# Fitting a helical minibinder to a Streptomyces winged helix-turn-helix protein

The surface covered by the binder consisted of short β-strands and their neighboring loops, where a hydrophobic patch lay within a rim of charged side chains, most of them arginines. It belonged to a winged helix-turn-helix domain-containing protein from Streptomyces.

Target sequence: MAVTEGPAREVDHGSATPVYVQIARFVIEDIESGKLPVGRRIPSESAMKGEFGVARDTARHAVDYLRTEGYVHTVPQRGTFVLDRSAAPKAE

Starting binder, 87 residues: MSKRQRRVMERAFEVIKALAEKLKNGEELDEEDEGFLLALIEYYGENYPEFKSVYRKYLKSGGSSSKYAKLAAEMYEAMRDFLERNQ

Folding the sequences together gives this model.
């Protein structure tokens, strides 16, 4: 089952927004919508690489962004888990 | 702590409460729930001194699943106590 449900979400290599930020924002949309609730594992870097057609380092950078922004925490060899669902309180 | 940080912790607390109850009742956690238990212990243990005790016990366990019931119960209690003190 794909992390990004519905229509294909594609990165824009021509955008001023770095590609890794664009990927992270797609994941944040899933977190804020409740598609990825607290406790759920986000897609692996390999899954992001395959879905968005990007280099592994770009996918890793997206995960780093999510971690730095406080959305997720990575447990080595087990994955990266959602810690925060409440980033968009007015939507709820 | 900020109101946002508290809300995040309250959401995580609701999940940990359910996991601790599952283990108390003799149920096993699936791999994803185990991972989240560990993620909570690591995150709060690394960032808040109030959680250092449970974090050290987790590290000492070597990640052994035989310790998860005790770790979950202690994490639940630590989070509950923290939230009550920091209103």
């Amino acid at each position: 089952m794909a992390v990004t449900e519905g229509p294909a979400r594609e990165v824009d290599h021509g955008s001023a927004t770095p590609v890794y930020v664009q990927i992270a924002r797609f994941v944040i949309e899933d977190i804020e919508s409740g598609k990825l609730p607290v406790g759920r594992r986000i897609p692996s870097e390999s899954a992001m690489k395959g879905e968005f057609g990007v280099a592994r380092d770009t996918a890793r950078h997206a995960v780093d962004y999510l971690r730095t922004e406080g959305y997720v925490h990575t447990v080595p060899q087990r994955g990266t888990f959602v810690l925060d669902r409440s980033a968009a309180p007015k939507a709820e | 702590m900020s109101k946002r940080q508290r809300r995040v912790m309250e959401r995580a607390f609701e999940v940990i409460k359910a996991l601790a109850e599952k283990l108390k009742n003799g149920e096993e956690l699936d791999e994803e729930d185990e991972g989240f238990l560990l993620a909570l212990i690591e995150y709060y243990g690394e960032n808040y001194p109030e959680f250092k005790s449970v974090y050290r016990k987790y590290l000492k366990s070597g990640g052994s699943s035989s310790k998860y019931a005790k770790l979950a119960a202690e994490m639940y209690e630590a989070m509950r106590d923290f939230l009550e003190r920091n209103q």

All structures and binding effects described here were computed, and none was measured in a laboratory.

Helix 2 of the starting binder supplied most of the interface. Its Phe36, Ala39 and Tyr43 covered the patch around target Phe81 and Leu83, while its Glu32 and Glu34 paired with target Arg40 and Arg78. Each trial altered the best design so far, called the template, and was judged against it.

Trial 1. For Ala12Asn in helix 1 together with Leu40Val in helix 2, the model expected binding to rise. Ala12 had only grazed target Val38, whereas Asn12 rested against target Leu83 and hydrogen-bonded to the backbone of Asp84. Val40 also settled against target Leu83, which the longer leucine had scarcely reached. Elsewhere, binder Tyr43 gained contact with target Arg85, and binder Glu42 lost its packing against target His73. The gain could not be assigned to either substitution alone, and both entered the template.

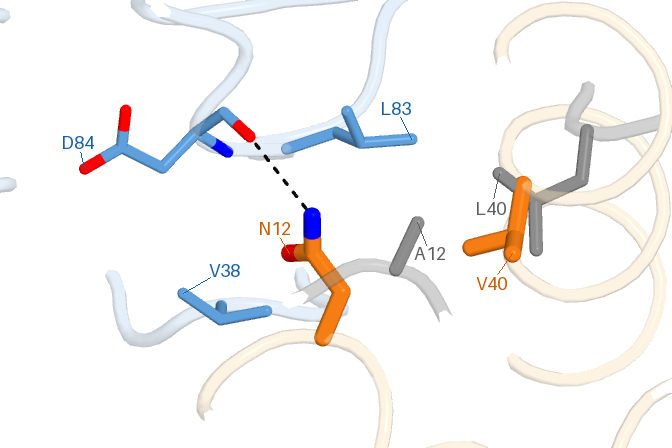
Ala12Asn and Leu40Val beside target Val38, Leu83 and Asp84, with old side chains in gray, new ones in orange and target residues in blue. Each close-up shows one of several predicted models, with close polar atoms joined by dashes; the description keeps to bonds found in a majority of the models.

Trial 2. Taken on its own, Glu42Asp in helix 2 appeared neutral for predicted binding. Aspartate, one methylene shorter, preserved the hydrogen bond to target His73, although binder Leu38 lost contact with target Arg78. A carboxylate of either length seemed adequate here. The template kept Glu42.

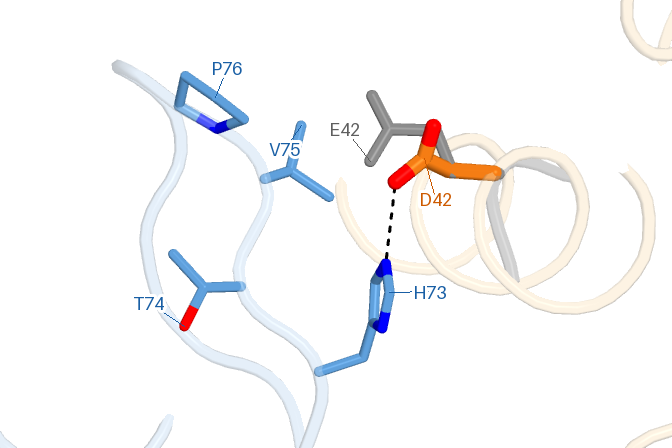
Glu42Asp beside target His73, Thr74, Val75 and Pro76.

Trial 3. With Glu31His and Phe36Tyr, both in helix 2, predicted binding went down sharply. Glu31 had formed a salt bridge with target Arg41, and Phe36 had nestled among target Val38, Gly39, Phe81 and Leu83. The variant could not be placed reliably on the target, so the lost charge, the added hydroxyl or both might have been responsible.

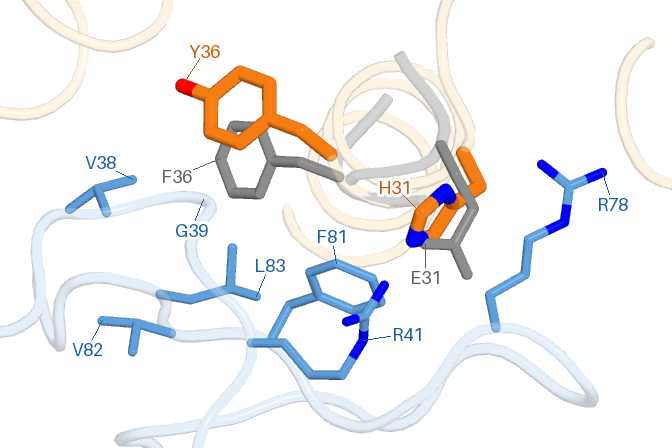
Glu31His and Phe36Tyr with target Val38, Gly39, Arg41, Arg78, Phe81 and Leu83.

Trial 4. Carrying Phe36Tyr alone, the binder was predicted to attach far less firmly. Again no dependable bound arrangement emerged, so this substitution was damaging without any help from Glu31His. Tyrosine differs only by a hydroxyl at the ring tip, which suggested that the hydrophobic site lacked either room or a hydrogen-bonding partner for that group.

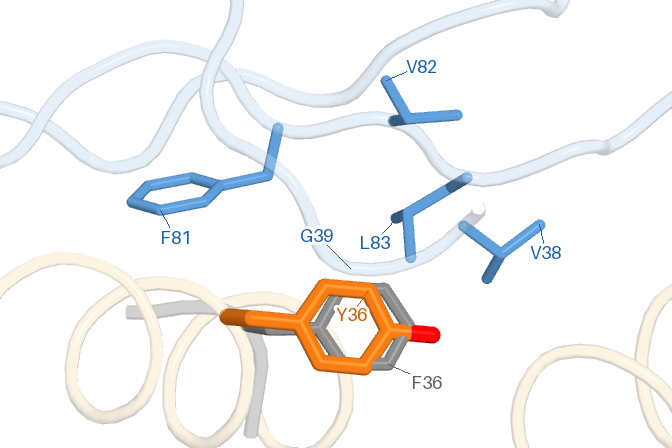
Phe36Tyr among target Val38, Gly39, Phe81, Val82 and Leu83.

Trial 5. The computed outcome of Glu32Val in helix 2 was a loss of binding. Glutamate had lain along target Arg40 and Arg41, forming a salt bridge with the first and a hydrogen bond to the backbone of the second. Valine, short and nonpolar, touched target Phe81 instead. That hydrophobic contact apparently did not repay the polar interactions given up.

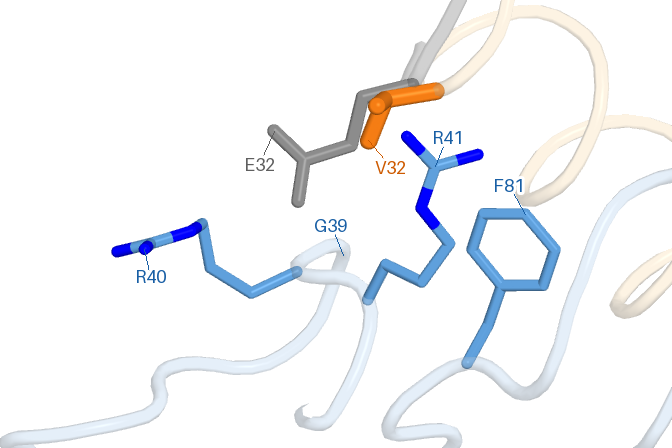
Glu32Val near target Gly39, Arg40, Arg41 and Phe81.

Trial 6. Modelled engagement of the target by the Leu38Arg variant waned greatly. This helix 2 leucine had leaned against target Arg78, and with arginine in its place the binder found no convincing position. Bringing a positive charge so close to another probably caused repulsion, besides removing a nonpolar packing surface.

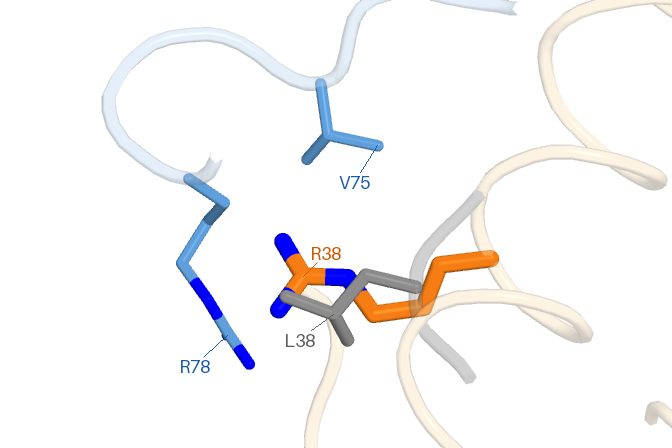
Leu38Arg beside target Val75 and Arg78.

Trial 7. For Glu34Gln combined with Phe36Tyr, the model expected binding to fall steeply. Glu34, in helix 2, had made a salt bridge with target Arg78, which neutral glutamine cannot reproduce. The complex was too uncertain to reveal new contacts. Because Phe36Tyr had caused a large loss by itself, the cost of Glu34Gln remained unknown.

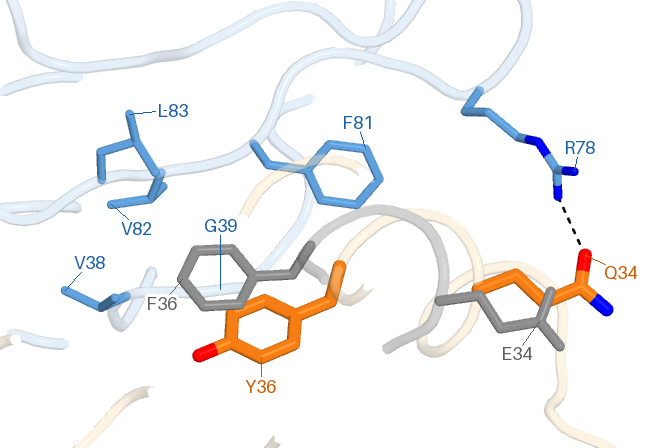
Glu34Gln and Phe36Tyr with target Val38, Gly39, Arg78, Phe81 and Leu83.

Trial 8. Taken on its own, Glu42Phe appeared to disfavor binding strongly in the prediction. The hydrogen bond to target His73 vanished, and the ring merely brushed the stretch from His73 to Pro76. Binder Asn12 also lost its hydrogen bond to target Asp84, while binder Val15 and Ala39 parted from target Val38 and His73, respectively. Since aspartate had been tolerated, the site seemed to need a polar partner for the histidine, and the bulky ring may have shifted the binder.

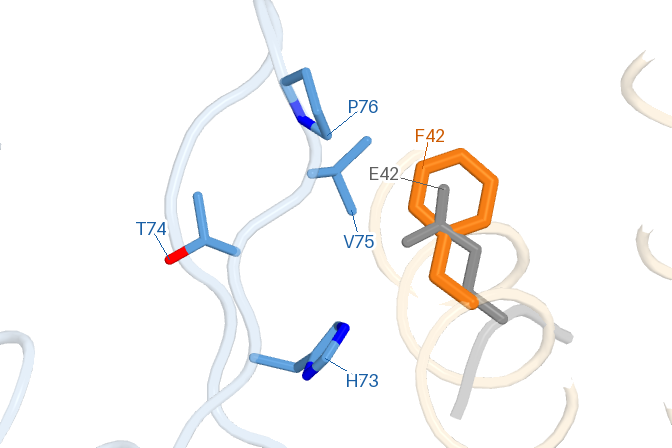
Glu42Phe alongside target His73, Thr74, Val75 and Pro76.

Trial 9. With Asn12Thr, predicted binding went down. Threonine made only glancing contact with target Leu83 and lacked asparagine's hydrogen bond to the Asp84 backbone. Binder Val40 lost its hold on target Leu83 as well. Threonine's polar group sits closer to the main chain and probably could not reach, supporting a role for Asn12 in its own right.

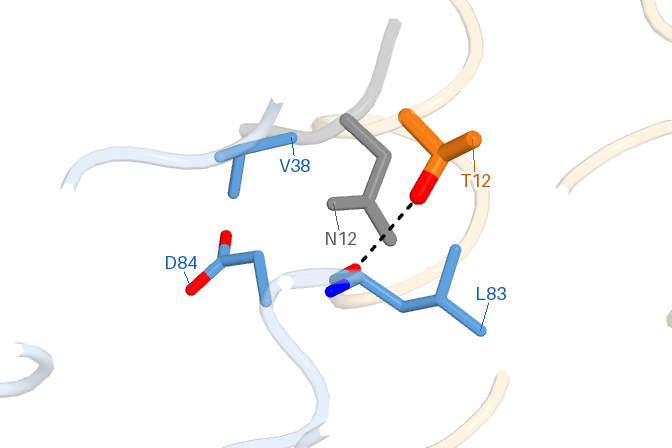
Asn12Thr near target Val38, Leu83 and Asp84.

Trial 10. Carrying Gly63Gln in a loop, the binder was expected to attach less firmly. Glycine had lightly touched target Arg78, whereas glutamine made no lasting contact with the target, and binder Glu42 regained packing against target His73. These changes did not readily explain the loss. The loop may have depended on the backbone freedom of glycine.

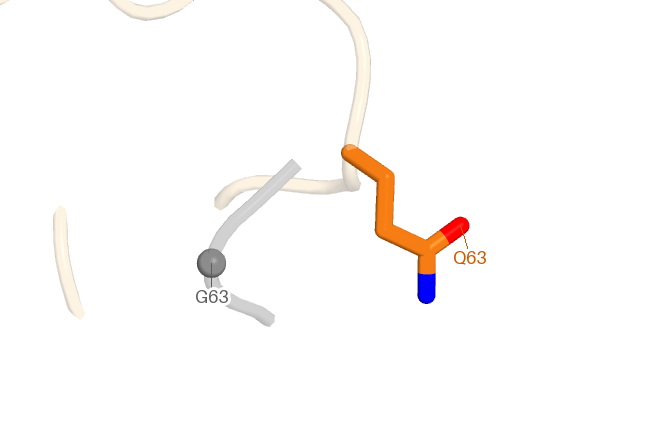
Gly63Gln, with the previous binder superimposed on the new pose and no target residue near enough to draw.

Trial 11. The computed outcome of Phe36Met was a large loss of binding. No trustworthy arrangement replaced the one in which the ring had met target Val38, Gly39, Phe81 and Leu83. Methionine is nonpolar but flexible and has no flat face. Together with the tyrosine result, this implied that the site selected for shape as well as hydrophobicity.

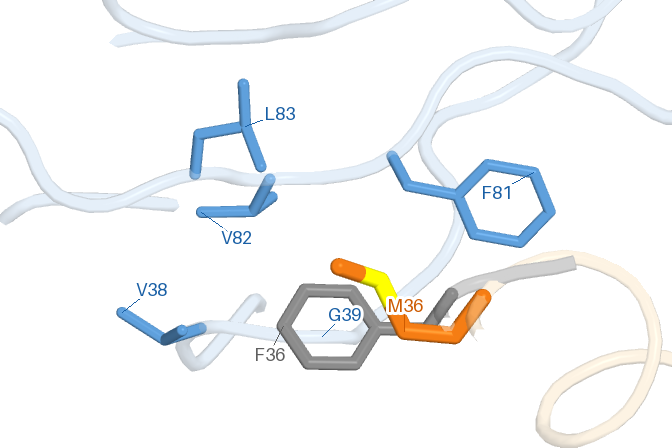
Phe36Met among target Val38, Gly39, Phe81, Val82 and Leu83.

Trial 12. Modelled engagement by the variant bearing Phe36Tyr and Lys60Arg waned severely. Lys60, in helix 3, had made no consistent contact with the target, and arginine preserved its charge. The binder's placement became unreliable, as it had with Phe36Tyr alone, so little could be learned about position 60.

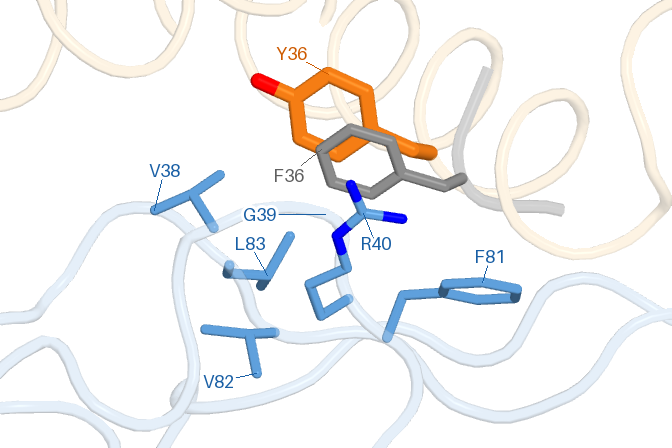
Phe36Tyr with target Val38, Gly39, Arg40, Phe81 and Leu83.

Trial 13. For Glu32Asn, the model expected binding to fall. Asparagine still lay against target Arg40 and hydrogen-bonded to the backbones of Gly39 and Arg41, but the salt bridge was gone. A polar and a nonpolar replacement had now both fallen short, pointing to glutamate's negative charge, and perhaps its reach, as the useful feature.

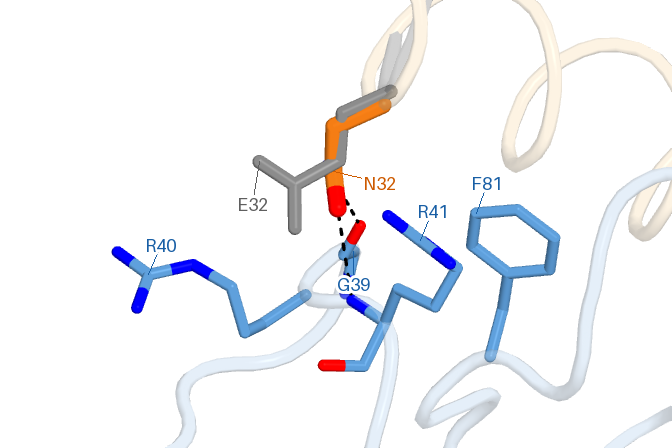
Glu32Asn near target Gly39, Arg40, Arg41 and Phe81.

Trial 14. Taken on its own, Val8Ala in helix 1 appeared to favor predicted binding strongly. Both side chains rested against target Asp84, so the contacts at this position did not explain the gain. Trimming the branched valine to a methyl group may have let the helix sit more comfortably against the target loop. Ala8 joined Asn12 and Val40 in the template.

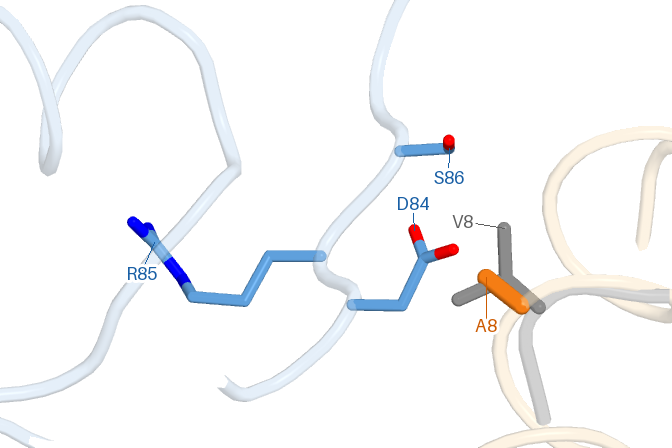
Val8Ala beside target Asp84, Arg85 and Ser86.

Trial 15. With Asn12Tyr and Ala39Gly, computed binding went down sharply. Asn12 had contacted target Leu83 and Asp84, hydrogen-bonding to the latter's backbone, and Ala39 had fitted against target His73 and Phe81. The model gave no credible complex. Tyrosine might have crowded the target loop, while glycine removed a packing methyl and might have loosened helix 2, but the effects could not be separated.

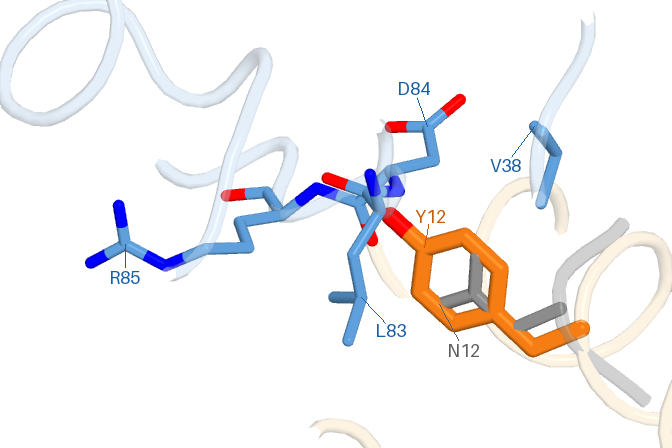
Asn12Tyr near target Val38, Leu83, Asp84 and Arg85, with the variant superimposed on the earlier design's pose.

Trial 16. Carrying Phe36Tyr on the Ala8 template, the binder was predicted to attach much less firmly. This time it could be positioned, and tyrosine met the same target residues as phenylalanine had, while binder Leu38 lost contact with target Arg78. Keeping the same neighbors evidently did not ensure an equally good fit.

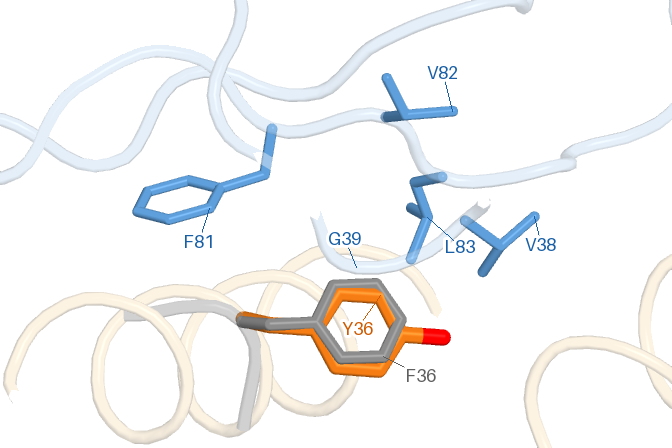
Phe36Tyr beside target Val38, Gly39, Phe81, Val82 and Leu83.

Trial 17. The predicted outcome of Leu38Ile was a gain in binding. Isoleucine lay against target Val75 and Arg78, just as leucine had in this template, so no new partner accounted for the result. Its branch lies nearer the backbone, which may have matched the strand surface better while keeping the position nonpolar. Ile38 was carried into the template.

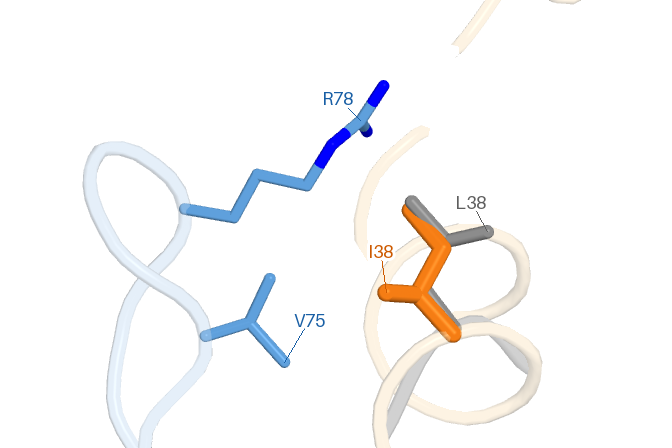
Leu38Ile beside target Val75 and Arg78.

Trial 18. Modelled engagement by the Phe36Tyr variant of the Ile38 template waned. The ring again kept its target neighbors, but contacts shifted elsewhere. Binder Ala8 exchanged target Ser86 for Arg85, binder Asn12 lost its packing against target Asp84, and binder Ala39 and Glu42 gained packing against target Phe81 and His73, respectively. The penalty was smaller than before, perhaps because the interface partly adjusted to the hydroxyl.

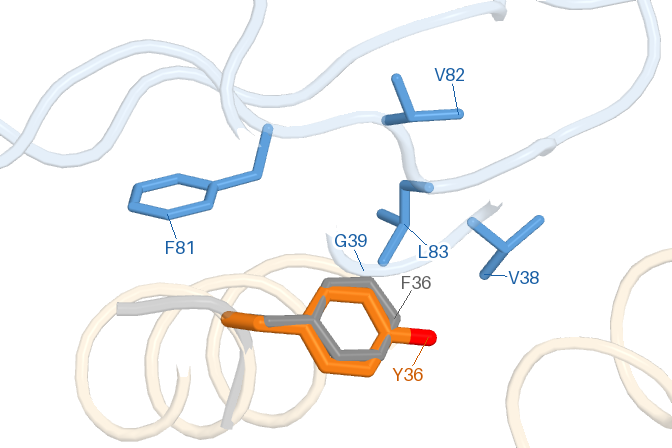
Phe36Tyr among target Val38, Gly39, Phe81, Val82 and Leu83.

Trial 19. For Ala39Leu with Val40Ile, the model expected binding to fall greatly. Ala39 had sat against target His73 and Val40 against target Leu83, and the variant had no well-defined place on the target. Both substitutions added bulk to helix 2 and may have overfilled a close interface, although neither was tested alone.

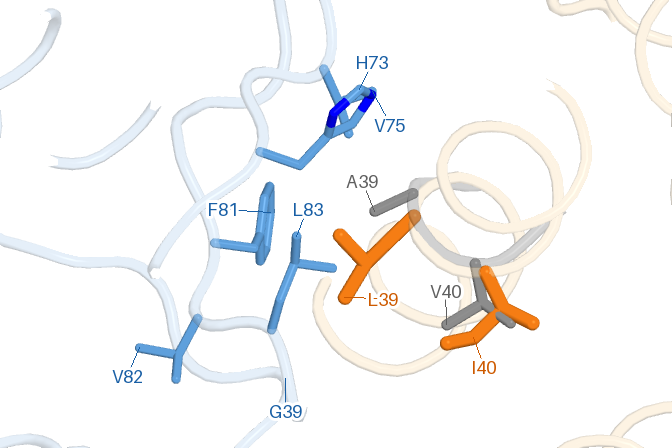
Ala39Leu and Val40Ile with target Gly39, His73, Val75, Phe81 and Leu83.

The best design came from trial 17 and carried Val8Ala, Ala12Asn, Leu38Ile and Leu40Val. It was predicted to bind far better than the starting design, through a confidently modelled interface.

Final binder: MSKRQRRAMERNFEVIKALAEKLKNGEELDEEDEGFLIAVIEYYGENYPEFKSVYRKYLKSGGSSSKYAKLAAEMYEAMRDFLERNQ

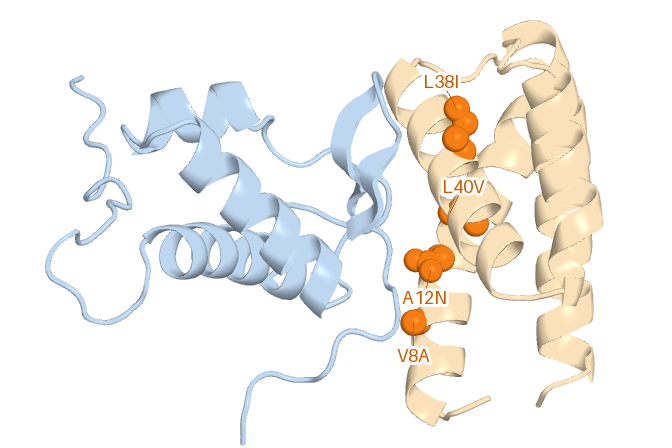
The final complex, with the target in pale blue, the binder in pale orange and the side chains that differ from the start as orange spheres.

At the center of the interface, the predictions favored phenylalanine at binder position 36, set among target Val38, Gly39, Phe81 and Leu83. Around it they favored compact nonpolar side chains: Ile38 against target Val75 and Arg78 and, on the weaker evidence of paired substitutions, Ala39 and Val40 against target His73 and Leu83. Along the target's Asp84 loop, they preferred a small alanine at binder position 8 and an asparagine able to reach the backbone at position 12.

At the rim, the predictions favored binder Glu32 opposite target Arg40 and either acidic residue at binder position 42 opposite target His73. Binder Arg11, Asp33 and Glu34 made further salt bridges to target Asp84, Arg40 and Arg78, but their individual worth was untested. The changes to avoid, according to the model, were tyrosine or methionine at binder position 36, a positive charge at 38, a bulky ring at 42, loss of the charge at 32, threonine at 12 and glutamine in place of the loop glycine at 63.